Mutating a minibinder against a bacterial SnoaL-like protein

The target was a bacterial protein containing a SnoaL-like domain. Its site spanned helices, strands and loops, where acidic side chains lay among exposed backbone groups and a few hydrophobic residues. All structures and binding outcomes here were computer predictions, not measurements.

Target sequence: MKNKFILLTTLLITFSGITFANPTYENAESLIQKMWDSFIDGDIDAFSQTMSKDEDMVTFGTDASERWDSWQELEDSVALQFDAFDVISVERKNKSLKISNSGNTAWFSETVDWEFLSNGKTEAVKDIRYTGVMEYRNGQWKIVQFHCSVGVAGQVIEY

Starting minibinder, 91 residues: MLSLLELAKKYPGTEFIAEGYRVRAYEKDGMAIFRVRDLKKRKTVAPYAVSADDARELLAEYGVPVGEEFSLEQFQALAKAVLLEFIEEVR

This is the structural model for those sequences.
Amino acid sequence: MKNKFILLTTLLITFSGITFANPTYENAESLIQKMWDSFIDGDIDAFSQTMSKDEDMVTFGTDASERWDSWQELEDSVALQFDAFDVISVERKNKSLKISNSGNTAWFSETVDWEFLSNGKTEAVKDIRYTGVMEYRNGQWKIVQFHCSVGVAGQVIEY
Amino acid sequence: MLSLLELAKKYPGTEFIAEGYRVRAYEKDGMAIFRVRDLKKRKTVAPYAVSADDARELLAEYGVPVGEEFSLEQFQALAKAVLLEFIEEVR
Repeated sequence: MKNKFILLTTLLITFSGITFANPTYENAESLIQKMWDSFIDGDIDAFSQTMSKDEDMVTFGTDASERWDSWQELEDSVALQFDAFDVISVERKNKSLKISNSGNTAWFSETVDWEFLSNGKTEAVKDIRYTGVMEYRNGQWKIVQFHCSVGVAGQVIEY
Repeated sequence: MLSLLELAKKYPGTEFIAEGYRVRAYEKDGMAIFRVRDLKKRKTVAPYAVSADDARELLAEYGVPVGEEFSLEQFQALAKAVLLEFIEEVR
């Protein structure tokens, strides 16, 4: 007998008449983590599952040329990124997530440190600002907009 | 001739490709990591942390005996051997 399995019976309790329309902070936070996990795994299908995929969604990357005016543009770019470099780690810092009074919209901000492998080099980008908006749709949170940036020191207009 | 970790630091991105899979090597947190990507499914399917002792054992199975330190060519052979072992296990 090489393997012994303990059969664990899980009791599923269903409540008649209860509508599942109660998005939670924990579920919204975990979606953001799933999005970053998809970068670590270089998994375009996993990335896609975190996004609303609205035809007209707008998203920004860190480069000046990186504004995507549709899901298709975003998906194409992220798939190319996953083929071009390996994300080794993502450290999420300064996390903030808030849910609207209705419970159907959330907005978040964080800073992230990336480590990645590109062109035979291990490189790091620190304090990337990641912000976005999520909507609760069909029982799941989806990211409907995000923006990534890297801060620039030495303000053009000092104040 | 360098330690395994020194080679992973000095030559990150050392790679081999076979049968729709790609391995790439790098150093992370004091470990030599060999990361395998499934190129058809377009996702990472394994990271392997390989100790120097495991590296010597694996290379010996492929006819590449090594001492305490490694050449770059032996490090490249290690990436190849790690990928070939992965491929054998998923067949």

The starting binder presented a sheet rich in arginine and lysine to the target's Asp41, Asp43, Asp83, Asp86 and Glu115, while its Tyr26 rested on target Ile88. Each variant was made from the running best, initially this design, and compared with it.

Mutating glycine 13 to alanine gave a predicted loss of binding. The binder's glycine had only grazed target Leu117, whereas alanine packed on target Gly120. Contacts changed across the sheet, and binder Arg35 lost its salt bridge to target Asp86, suggesting that even a methyl group could disturb the fit.

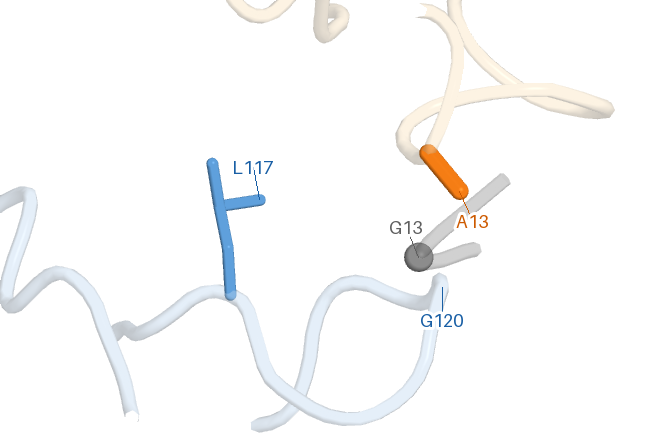
Glycine 13 to alanine near target Leu117 and Gly120, with the old side chain in gray, the new one in orange and target residues in blue. Throughout, dashed lines are the polar contacts of just the one model drawn; the text follows the consensus of the predictions, so the two can differ.

There was reason to expect that threonine 44 to tyrosine made binding neither stronger nor weaker. Both residues, on the binder's fourth strand, paired backbone to backbone with target Asp41. Tyrosine also hydrogen-bonded to target Asp86, but binder Arg35 lost its hold there, so the changes may have cancelled. Threonine stayed.

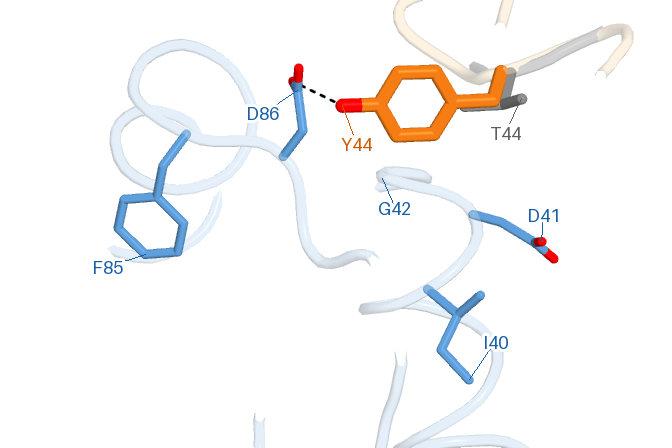
Threonine 44 to tyrosine near target Asp41, Gly42 and Asp86, with the old binder laid onto the new pose.

Arginine 37 to methionine was a large predicted loss for binding. From the binder's third strand, arginine had hydrogen-bonded to the backbone of target Gly42 and formed a salt bridge with target Asp83. Methionine could supply neither interaction, and the complex could no longer be placed reliably.

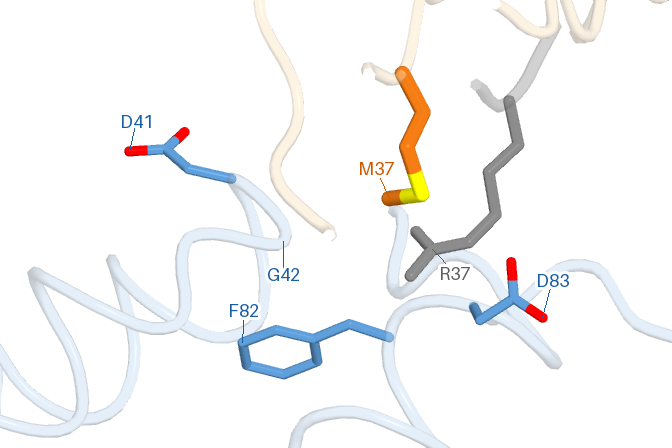
Arginine 37 to methionine near target Gly42 and Asp83.

The predicted outcome for arginine 37 to phenylalanine was a large drop in binding. Again no dependable pose emerged. The ring offered bulk but no hydrogen-bond donor for the backbone of target Gly42, a plausible weakness shared with methionine.

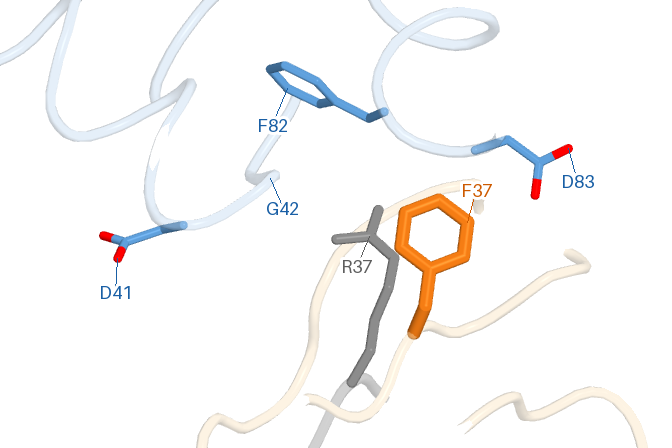
Arginine 37 to phenylalanine near target Gly42 and Asp83.

Proline 12 to asparagine was expected to weaken binding. In this binder loop, proline had packed on target Lys121. Asparagine kept that contact, reached target Gly120 and hydrogen-bonded to target Thr122, while binder Lys28 slipped off target Ile88. Proline's rigidity may have been worth more than the new bond.

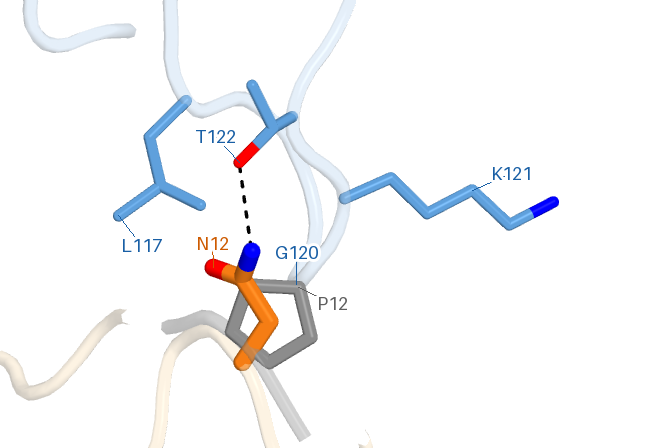
Proline 12 to asparagine near target Gly120, Lys121 and Thr122.

Lysine 43 to glutamate was a large loss for predicted binding. The binder's lysine had lain against target Asp43, and with glutamate the pose became uncertain. Placing a negative charge beside that aspartate probably caused repulsion.

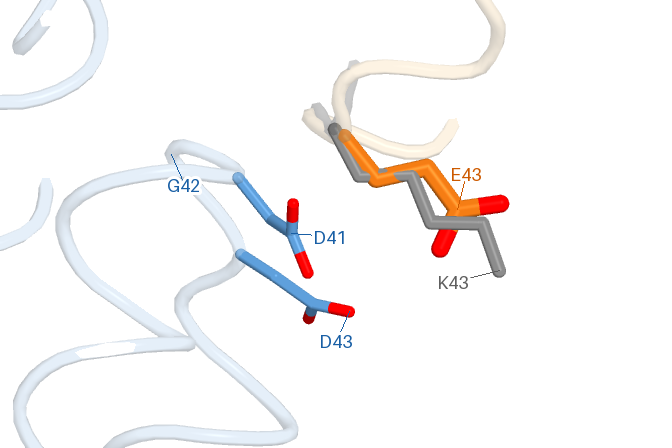
Lysine 43 to glutamate near target Asp41 and Asp43, with the variant laid onto the earlier design's pose.

For proline 12 to serine together with lysine 43 to arginine, the computed binding outcome was a loss. Serine only brushed the target around Lys121, where proline had packed, while arginine preserved the contact with target Asp43. The loop change was the likelier cause, though this variant could not separate them.

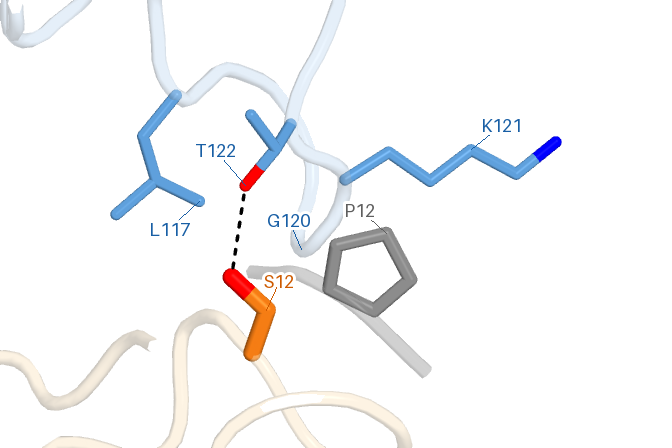
Proline 12 to serine near target Leu117, Gly120, Lys121 and Thr122.

There was reason to expect stronger binding from tyrosine 26 to phenylalanine. Either ring, on the binder's second strand, packed on target Ile88. Elsewhere contacts were only lost, including the salt bridge from binder Lys28 to target Glu115, so they did not explain the gain. This variant became the running best.

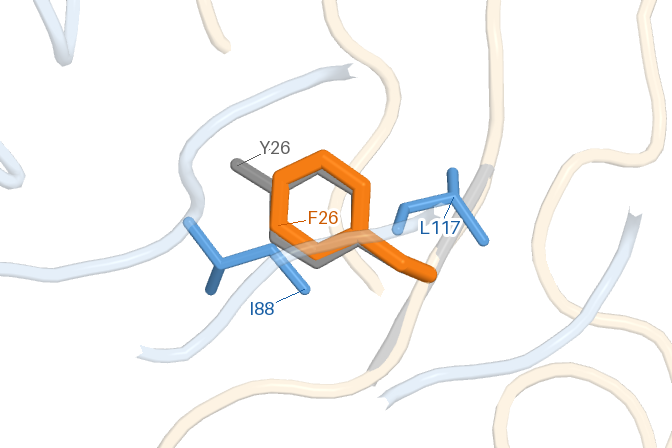
Tyrosine 26 to phenylalanine near target Ile88 and Leu117, with the old binder laid onto the new pose.

Arginine 37 to tyrosine combined with proline 47 to arginine was a predicted gain for binding. Tyrosine gave up the salt bridge to target Asp83 but kept a hydrogen bond to the backbone of target Gly42, which phenylalanine's side chain could not have made. On the fourth strand, proline had hardly reached target Leu7 to Thr9, whereas arginine formed a salt bridge with target Asp41 and hydrogen-bonded to the backbone of target Ile40. The link from binder Lys28 to target Glu115 also returned. Both mutations were carried forward, their separate contributions unknown.

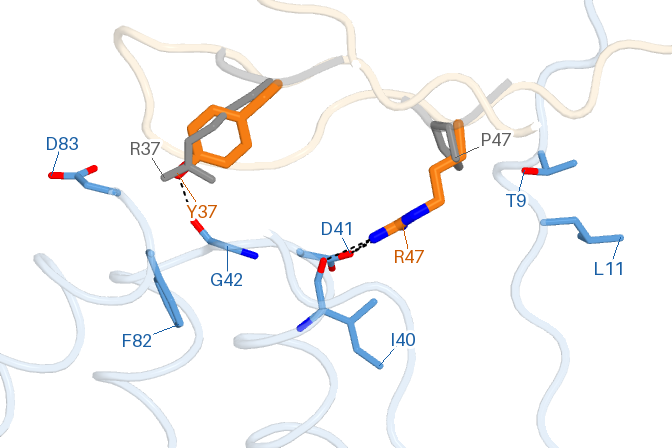
Arginine 37 to tyrosine and proline 47 to arginine near target Ile40, Asp41, Gly42 and Asp83.

Against the new running best, the predicted outcome for arginine 24 to histidine with tyrosine 48 to phenylalanine was a loss. Histidine replaced a salt bridge to target Asp86 with a hydrogen bond and packing. Phenylalanine settled on target Phe5 and Leu7, where tyrosine had made no lasting contact, and the neighboring binder backbone paired with the target's N-terminal segment. Losing the charge at binder position 24 may have outweighed these additions.

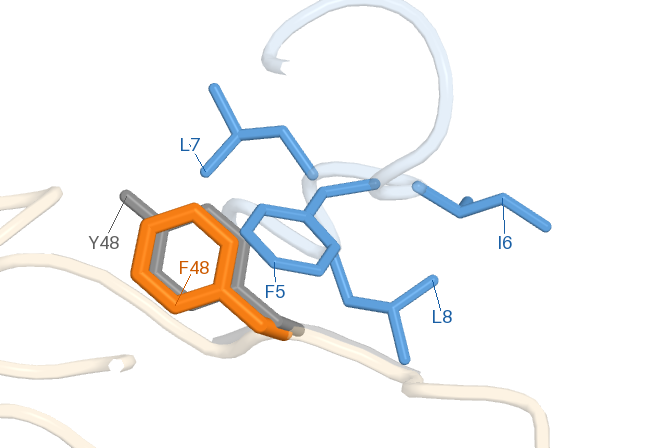
Tyrosine 48 to phenylalanine near target Phe5, Ile6, Leu7 and Leu8.

Glutamate 88 to lysine was expected to leave binding about the same. Neither residue, on the binder's third helix, touched the target consistently, which probably explained why reversing the charge mattered so little. It was not kept.

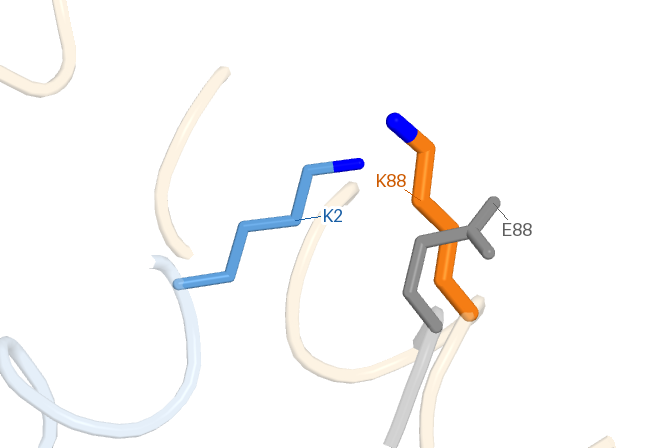
Glutamate 88 to lysine near target Lys2.

Phenylalanine 26 to tyrosine, a reversion, was a gain for predicted binding. The ring still packed on target Ile88, but the pose shifted. The backbones of binder Arg47 and Ala49 now paired with target Leu8 and Ile6, and binder Tyr48 packed on target Phe5. Because the opposite swap had helped earlier, the hydroxyl's value seemed to depend on the surrounding sequence and pose. This variant became the running best.

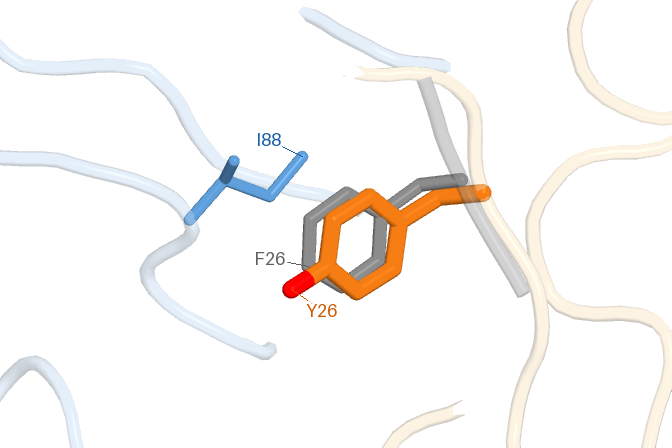
Phenylalanine 26 to tyrosine near target Ile88.

The computed binding outcome for arginine 47 to proline with tyrosine 48 to phenylalanine was a large loss. Proline kept the backbone pairing with target Leu8 but forfeited the bonds to target Asp41 and Ile40. Phenylalanine still covered target Phe5 and Leu7 and also reached Met1. The contacts pointed to the missing arginine, although Phe48, never tested alone, could have contributed.

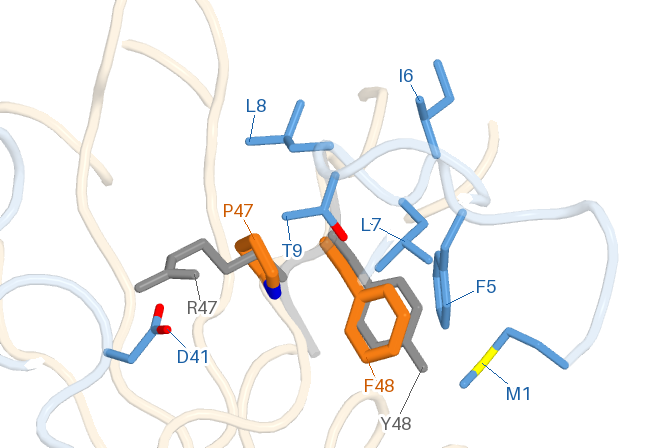
Arginine 47 to proline and tyrosine 48 to phenylalanine near target Phe5, Leu7, Leu8 and Asp41.

There was reason to expect that proline 12 to asparagine, in this newer background, made binding much weaker. Proline now packed on target Leu117, Gly120 and Lys121. Asparagine retained only Leu117 of these and again hydrogen-bonded to target Thr122, while the binder's third helix lost contact with target Met1 and Phe5. Once more, a polar bond seemed a poor substitute for proline's shape.

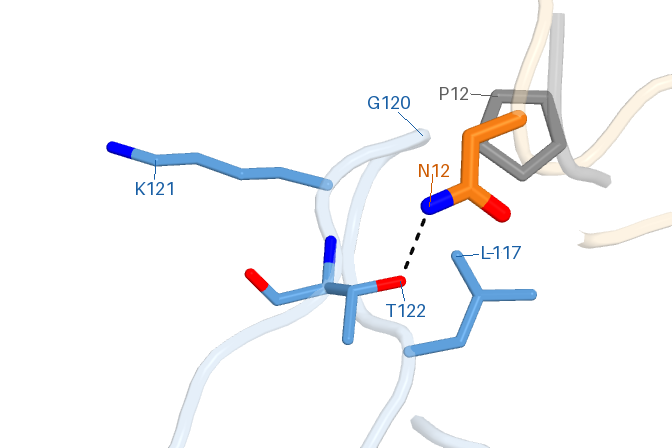
Proline 12 to asparagine near target Leu117, Gly120, Lys121 and Thr122.

Phenylalanine 16 to tyrosine with glutamine 74 to glutamate was predicted to be binding-neutral. These positions, on the binder's first strand and third helix, had no stable target contact before or after. Neither mutation was kept.

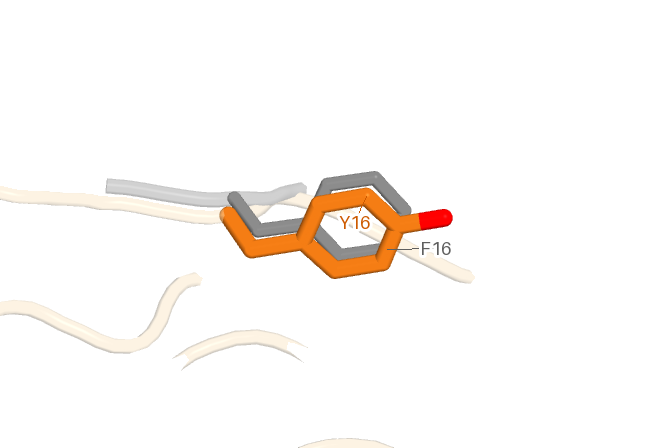
Phenylalanine 16 to tyrosine, with no target residue close enough to be drawn.

The predicted binding outcome for lysine 43 to arginine alone was a wash. Both positive side chains lay against target Asp43, suggesting that either suited this acidic spot and that serine had caused the earlier paired loss. Lysine stayed.

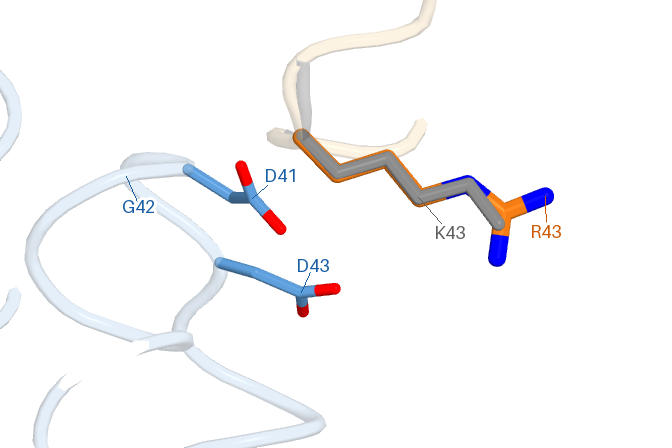
Lysine 43 to arginine near target Asp41, Gly42 and Asp43.

Weaker binding was expected from tyrosine 26 to leucine with leucine 58 to methionine. The new leucine still met target Ile88, and methionine, on the binder's second helix, still met target Phe5. However, binder Lys28 lost target Glu115, Asp54 lost target Phe5, and Glu85 lost target Met1. Either change in shape might have loosened the fit.

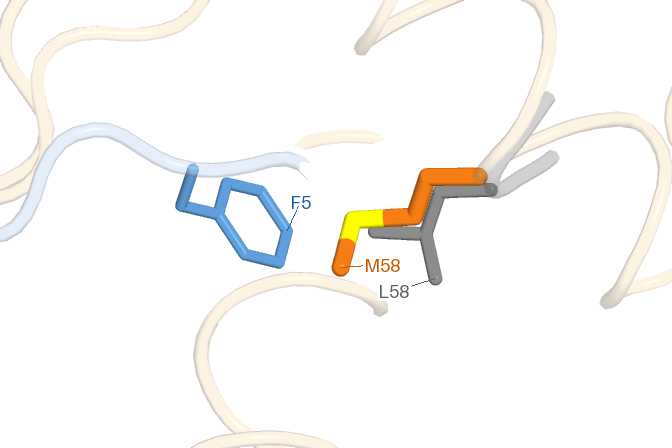
Leucine 58 to methionine near target Phe5.

Arginine 42 to methionine was computed to be binding-neutral. Methionine, on the fourth strand, gave up the salt bridge to target Asp83 but packed on target Ile44 and Ala79, and its backbone paired with Ile44. Binder Arg22 took over the bridge to target Asp83, which may have compensated. The running best stayed as it was.

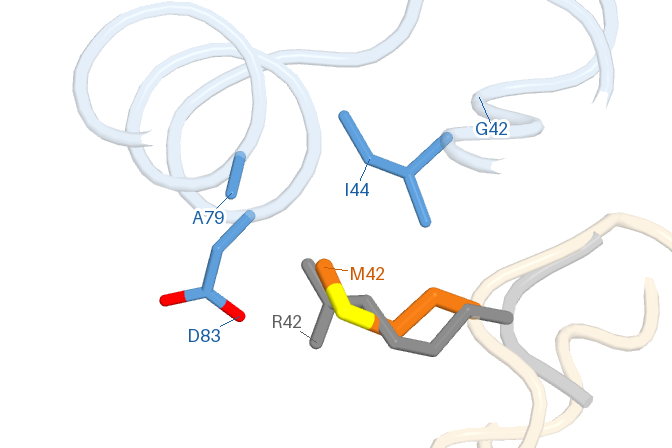
Arginine 42 to methionine near target Ile44, Ala79 and Asp83.

The best design overall differed from the start only by arginine 37 to tyrosine and proline 47 to arginine, since position 26 had returned to tyrosine. It was predicted to bind far better than the start, with a confidently modelled interface.

Final sequence: MLSLLELAKKYPGTEFIAEGYRVRAYEKDGMAIFRVYDLKKRKTVARYAVSADDARELLAEYGVPVGEEFSLEQFQALAKAVLLEFIEEVR

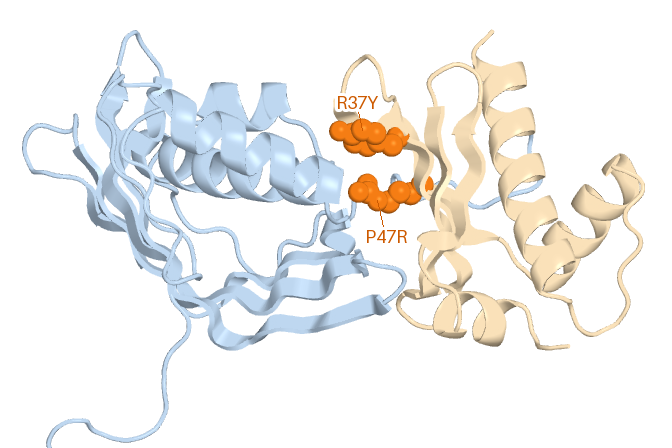
The whole final complex, with the target in pale blue, the binder in pale orange and the side chains that differ from the start as orange spheres.

The predictions favored a binder that met the target's acidic surface with positive side chains: Arg47 at target Asp41, lysine or arginine 43 at target Asp43, Arg24 and Arg35 at target Asp86, and Lys28 at target Glu115. Binder position 37 appeared to need a hydrogen-bond donor for the backbone of target Gly42, while position 42 tolerated methionine. Proline suited binder position 12, glycine position 13, and an aromatic ring position 26, against target Ile88. The best model also paired the binder's fourth strand with the backbone of target Ile6, Leu8 and Asp41, and packed binder Tyr48, Val50, Leu58 and Val82 around target Phe5.

The predictions argued against a negative charge at binder position 43, purely hydrophobic side chains at 37, polar replacements for Pro12 and, less certainly, giving up Arg24 or Arg47. Mutations outside the interface made little difference, and added contacts alone did not ensure stronger predicted binding.